Client: The target is a cytoplasmic protein from Flavobacteriaceae: MLQDKQFLIDTAKMKMPYGKYKGVYLSDVPEAYIVWYKNHGFPKGKLGKMMGFVYELKLNGLEDILRKVRA

The starting design is an 81-residue minibinder: MTDKEIRALTNRQARILLKISRKKLRKLVRQVRKVGDKVEREGTDAALEELFELLGEAISVLQDIVGMERVREERRLGIPQ

Backbone model:
Amino acid sequence: MLQDKQFLIDTAKMKMPYGKYKGVYLSDVPEAYIVWYKNHGFPKGKLGKMMGFVYELKLNGLEDILRKVRA
Amino acid sequence: MTDKEIRALTNRQARILLKISRKKLRKLVRQVRKVGDKVEREGTDAALEELFELLGEAISVLQDIVGMERVREERRLGIPQ
């Protein structure tokens, strides 16, 4: 879960490492793409945890918070 | 709430708790947005700590809502508990 302020900061700065949206901040990846991962399984490890967090933020229209943390 | 606690809820209990939880989440979302603006304006460690705590609380409530909705859908579909 969100246990660490550093995880929030890391997620805010994280960019997709591969795929259609390689190089795009996780906060800026289209919701449909993140939802697809939710339904088919997030990657293992830290990337998957960050994508899951982004998914939950998008459910509530909060993904722009990641842009604010990054600034 | 744990999965065990959520699965122990009756349908009526879950409906009541969902209503309460959604109201709480709306309030938390407003607070998160307000403090998020403060982080952007001020950039202090104190503002960031406040944001982290509020987000943690909001995510916890959201996960409870998601869990309760999942169990309700499973019961509607006849999936064994």

How does it sit?

Consultant: Both the structures and the binding effects come from computer models, not measurements. The binder's second helix lays V29 and V32 against target L62, while R33 and D37 form salt bridges with target D64 and K68. Its third helix sets L48, L51, L55 and I59 against target V69, I65, L8 and F53, respectively.

Client: What happens to binding with R to K at position 33?

Consultant: Predicted binding decreases, so the start remains the working design. R33 pairs with target D64, rests on target L62 and hydrogen-bonds to the backbone of target G61. Lysine yields no reliable pose; it keeps the charge but may lack arginine's reach and multiple hydrogen-bond donors.

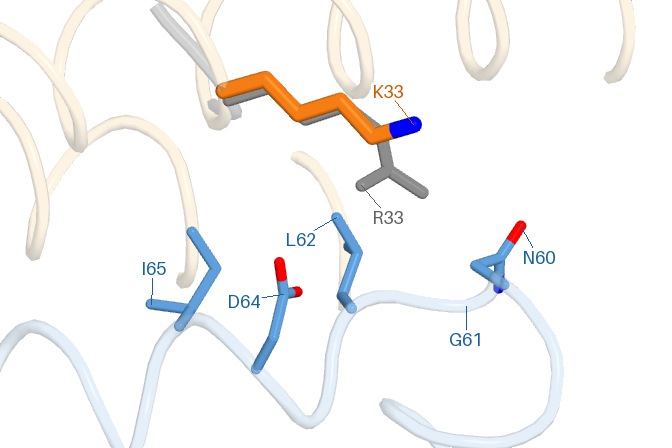
R to K at position 33 on the earlier pose near target G61 and D64, with the old side chain gray, the new orange and target residues blue. In every panel, a dashed line is a polar contact in that particular model; the text goes by what most predictions agree on, which may be fewer bonds.

Client: Is F to A at position 52 likely to be harmful?

Consultant: No, a large benefit is predicted, and this becomes the working design. F52 lies against target L2 through K5, whereas alanine only grazes that region. Binder D45 gains contact with target K5, though E40 loses its salt bridge to target K68. The ring probably crowds this stretch.

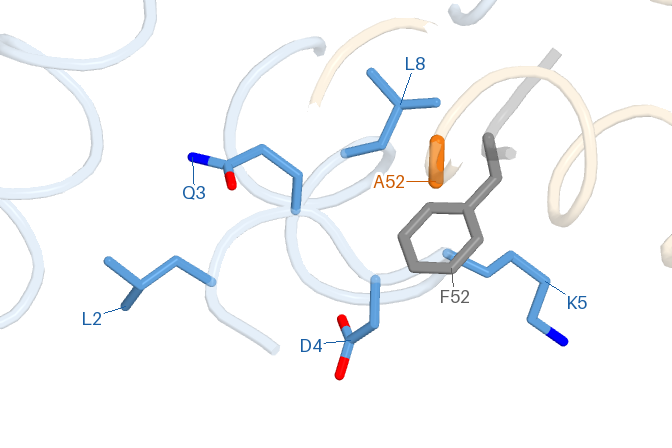
F to A at position 52, beside target L2 through K5 and L8.

Client: Is Q to H at position 63 likely to strengthen binding?

Consultant: No, it is predicted to be neutral, so Q63 stays. Both side chains hydrogen-bond to target E56, which may make them interchangeable.

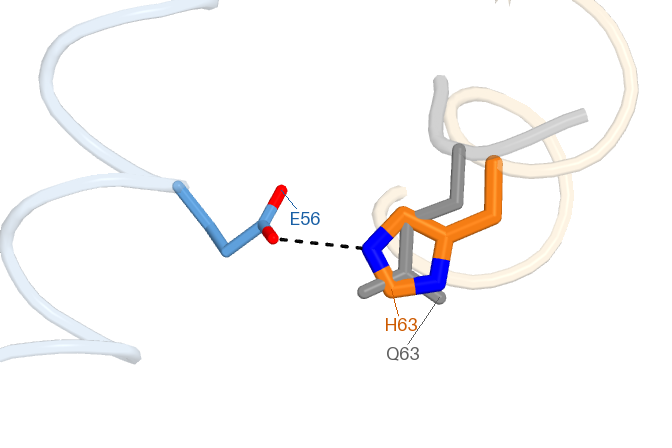
Q to H at position 63, beside target E56.

Client: Take L to D at position 48, I to R at 59 and Q to N at 63. Does that match, exceed or fall short of the working design?

Consultant: It falls far short in the predictions, with no dependable pose. In the working design, L48 contacts target K5 and V69, and I59 contacts target F53 and E56. Burying charges there is probably costly, though no mutation is isolated.

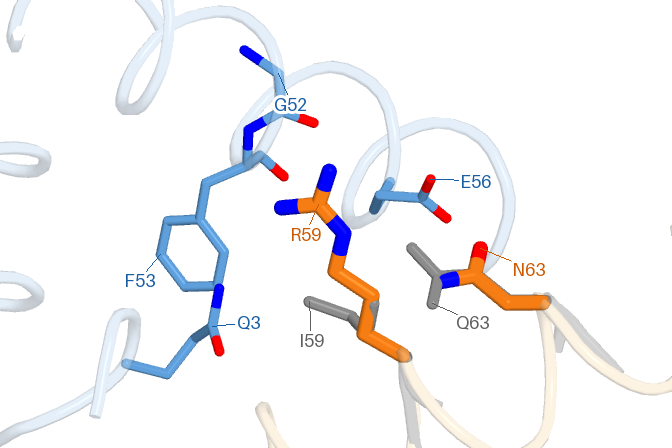
I to R at position 59 and Q to N at 63 on the earlier pose, near target F53 and E56.

Client: Up, down or flat for L to W at position 25, D to S at 45 and L to A at 62?

Consultant: Sharply down, by prediction, and the binder cannot be placed with confidence. The step removes the charge that pairs with target K5, shortens the leucine touching target L59 and adds bulk near target N60. Any of these could contribute.

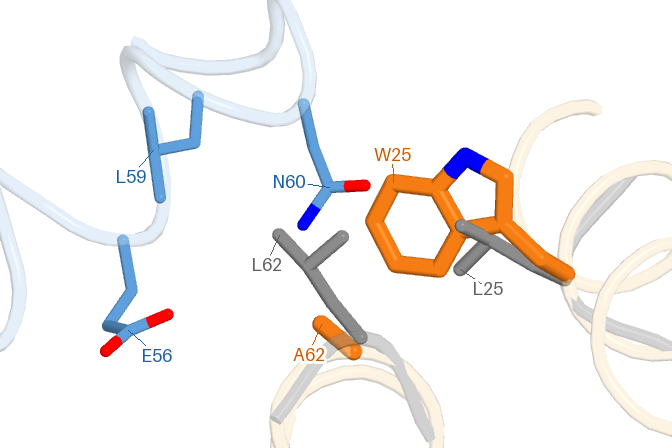
L to W at position 25 and L to A at 62 on the earlier pose, near target L59 and N60.

Client: What happens with E to F at position 40 and L to W at 48?

Consultant: Computed binding drops steeply, leaving the pose uncertain. E40 lies along target K68, and L48 fits against target K5 and V69. Large rings may not fit those spaces.

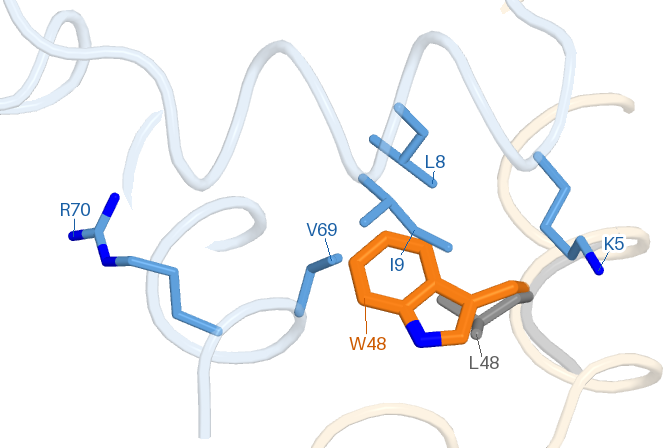
L to W at position 48 on the earlier pose, near target K5 and V69.

Client: Would L to F at position 55, I to N at 59 and Q to K at 63 be harmful?

Consultant: Yes, severe harm is predicted, without a trustworthy pose. L55 and I59 both touch target F53, and a rigid ring beside a polar amide may spoil that hydrophobic packing.

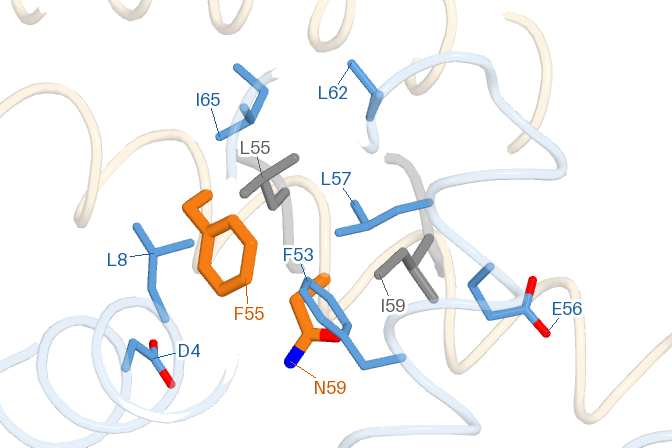
L to F at position 55 and I to N at 59, near target L8, F53 and E56.

Client: Might L to W at position 55 with Q to N at 63 strengthen binding?

Consultant: No, it is expected to weaken greatly, and no clear pose emerges. Tryptophan may overfill the site of L55 against target L8 and F53, while asparagine may be too short to reach target E56.

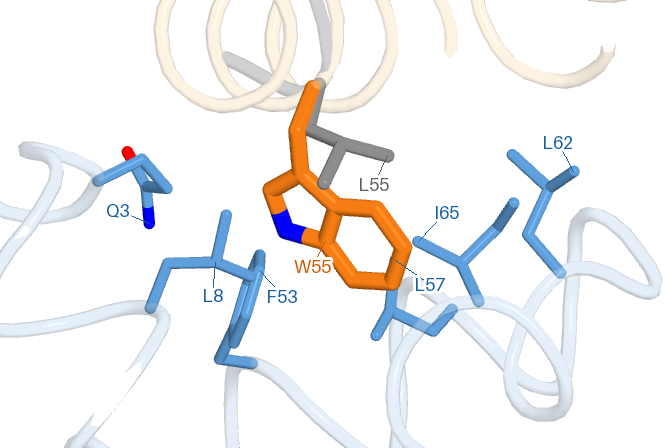
L to W at position 55 on the earlier pose, near target L8 and F53.

Client: How does G to R at position 36, with E to W at 40 and Q to N at 63, compare with the working design?

Consultant: Its modelled binding falls far short. The pose shifts, and R36 takes over the bonds R33 made to target G61 and D64. Binder V32 leaves target I65, and N63 lacks the hydrogen bond to target E56, although W40 still touches target K68. The new contacts seem to come at the expense of old ones.

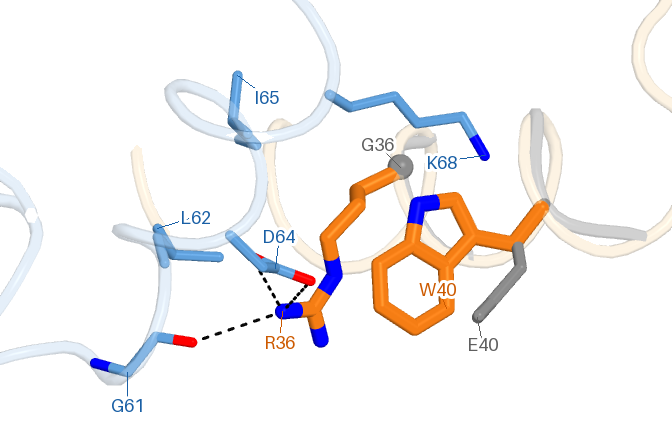
G to R at position 36 and E to W at 40, near target D64 and K68, with the old binder laid onto the new pose.

Client: Up, down or flat for L to S at position 25, V to A at 39 and E to D at 40?

Consultant: Far down in the predictions, with no settled pose. All three side chains shrink, plausibly costing the packing of V39 on target V69 and E40 on target K68.

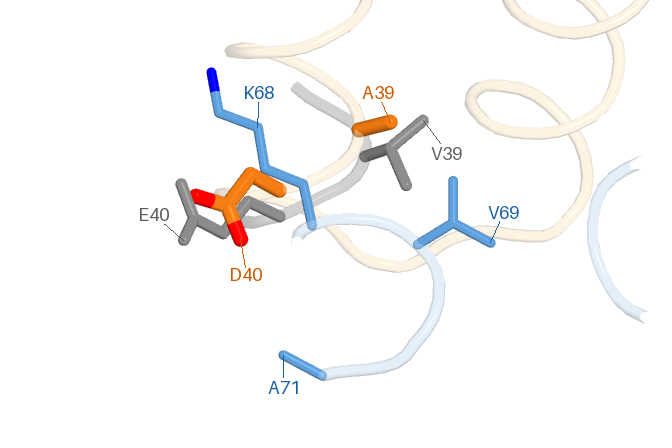
V to A at position 39 and E to D at 40, near target K68 and V69.

Client: What about L to Y at position 51, I to T at 59 and L to Y at 62?

Consultant: Predicted binding decreases greatly, and the placement is unreliable. L51 nestles against target L8 and I65, where tyrosine may be too large and polar. Threonine would also offer target F53 less hydrophobic surface.

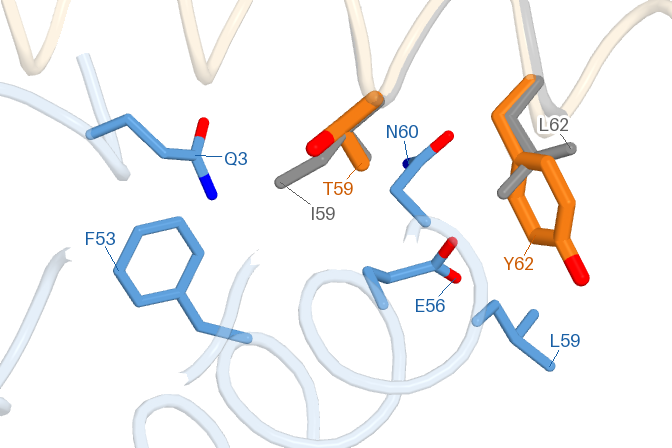
I to T at position 59 and L to Y at 62 on the earlier pose, near target F53 and L59.

Client: Is V to M at position 29 with L to Q at 48 likely to hurt?

Consultant: Yes, badly, according to the predictions, which give no firm pose. V29 contacts target L62 and L48 contacts target V69; extra length at the first site or polarity at the second could disrupt them.

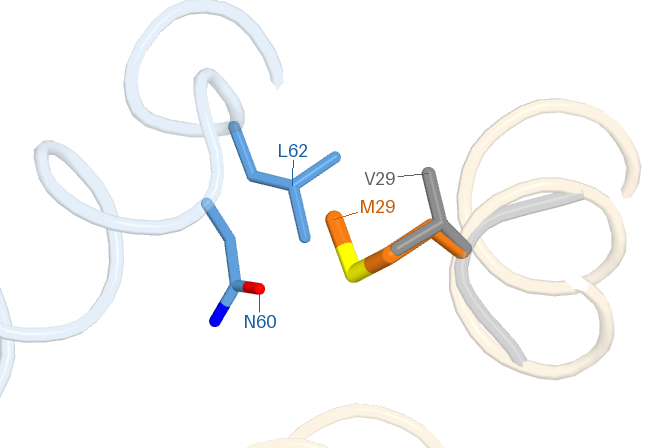
V to M at position 29 on the earlier pose, near target N60 and L62.

Client: Would K to I at position 38, A to L at 58 and L to M at 62 strengthen binding?

Consultant: Yes, that is the prediction, and this becomes the working design. I38 makes no lasting target contact, L58 brushes target N60 and L62, and M62 keeps the contact with target L59. Binder V29 gains target N60, but the bonds to target D64 and E56 are lost, so the contacts do not readily explain the gain.

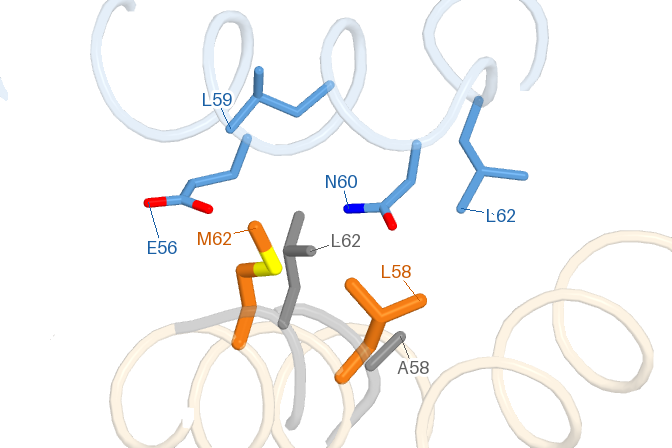
A to L at position 58 and L to M at 62, near target L59, N60 and L62.

Client: Does G to A at position 36 with A to S at 52 retain, exceed or fall short of that binding?

Consultant: It retains it, as modelled, and neither mutation is kept. A36 meets target I65 and S52 hydrogen-bonds to the backbone of target D4 and K5. Those bonds may merely repay the cost of displacing water.

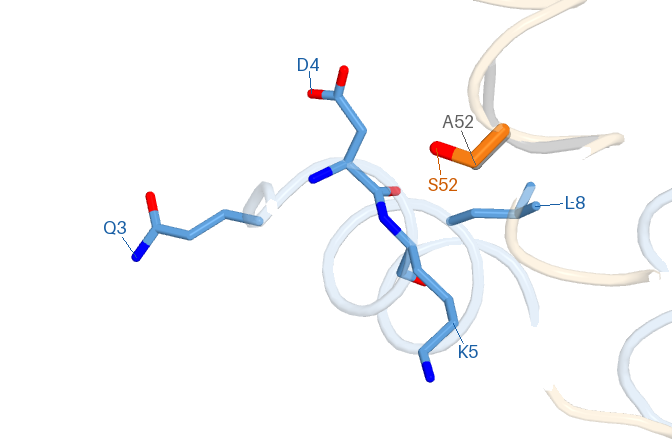
A to S at position 52, beside target D4 and K5.

Client: Up, down or flat for R to A at position 33?

Consultant: Predicted binding goes down. Alanine loses the hydrogen bond to target G61 and the contact with target L62. Together with the lysine step, this suggests that arginine's shape matters beyond its charge.

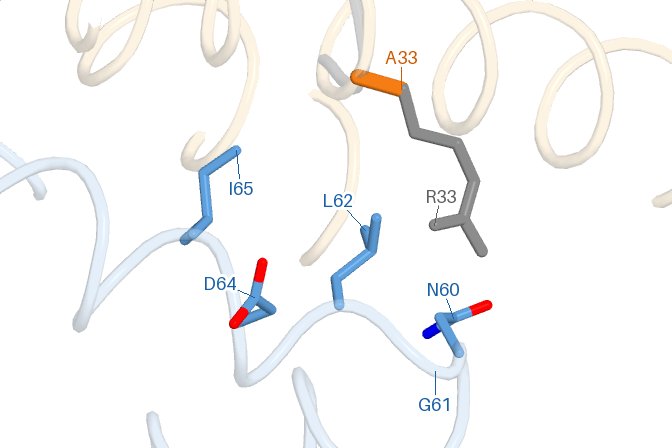
R to A at position 33, near target G61, L62 and D64.

Client: What happens with V to N at position 29, V to I at 32 and E to T at 53?

Consultant: Computed binding stays put, as does the working design. N29 still touches target L62 and hydrogen-bonds to the backbone of target N60. I32 keeps valine's partners, and T53 gives up only a glancing contact with target Q3.

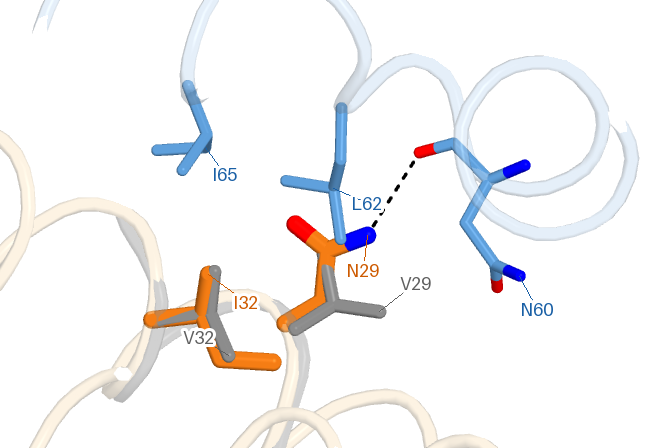
V to N at position 29 and V to I at 32, near target N60, L62 and I65.

Client: Is V to I at position 32 with M to S at 62 likely to be harmful?

Consultant: No, it is predicted to help, and both join the working design. I32 again contacts target L62 and I65, while S62 trades packing on target L59 for a hydrogen bond to target N60. Binder L58 settles against target N60 and L62, and R33 regains target D64. Serine may matter more, since I32 also appears in a neutral step, but neither is tested alone.

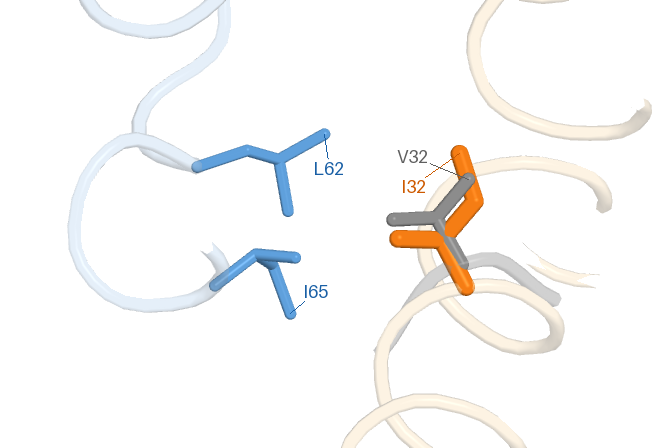
V to I at position 32, beside target L62 and I65.

Client: Is E to D at position 49 likely to strengthen binding?

Consultant: No, the expected effect is neutral, so E49 stays. Either acidic side chain rests against target K5, so length seems unimportant here.

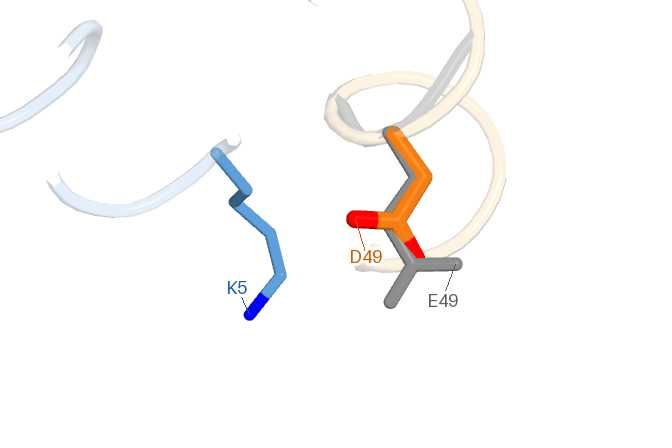
E to D at position 49, beside target K5.

Client: Does G to D at position 36 with Q to R at 63 match, exceed or fall short of the working design?

Consultant: It is predicted to fall short. D36 and R63 form salt bridges with target K68 and E56, respectively, but D36 also approaches target D64, and R33 nears target K68. Repulsion between those like charges, plus lost second-helix packing on target L62 and I65, probably outweighs the new pairs.

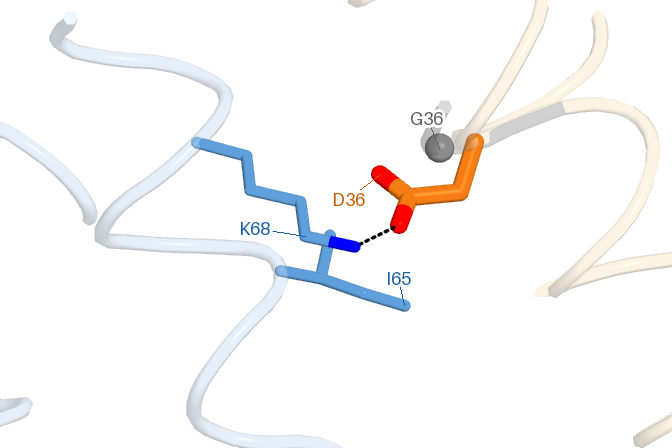
G to D at position 36, near target I65 and K68.

Client: Which design ranks best overall?

Consultant: The one carrying V to I at position 32, K to I at 38, F to A at 52, A to L at 58 and L to S at 62. Its interface is confidently modelled, and its predicted binding is far better than the start's: MTDKEIRALTNRQARILLKISRKKLRKLVRQIRKVGDIVEREGTDAALEELAELLGELISVSQDIVGMERVREERRLGIPQ

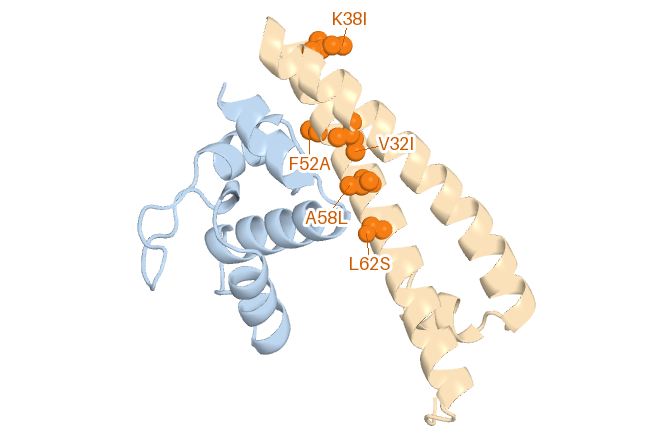
The final complex, with the target pale blue, the binder pale orange and side chains that differ from the start as orange spheres.

Client: So what does this target want from a binder?

Consultant: The predictions favor medium-sized aliphatic side chains at binder positions 32, 48, 51, 55, 58 and 59, covering target L8, F53, L62, I65 and V69. Around them, they favor arginine at 33, a small residue at 52, and hydrogen-bonding groups at 62 and 63 for target N60 and E56. The best design also keeps acidic residues facing target K5 and K68.

They disfavor replacing R33 or putting phenylalanine at 52. Less certainly, because these mutations come in groups, they argue against charge at 36, aromatic rings at 48, 51 or 55, and polar side chains at 48 or 59.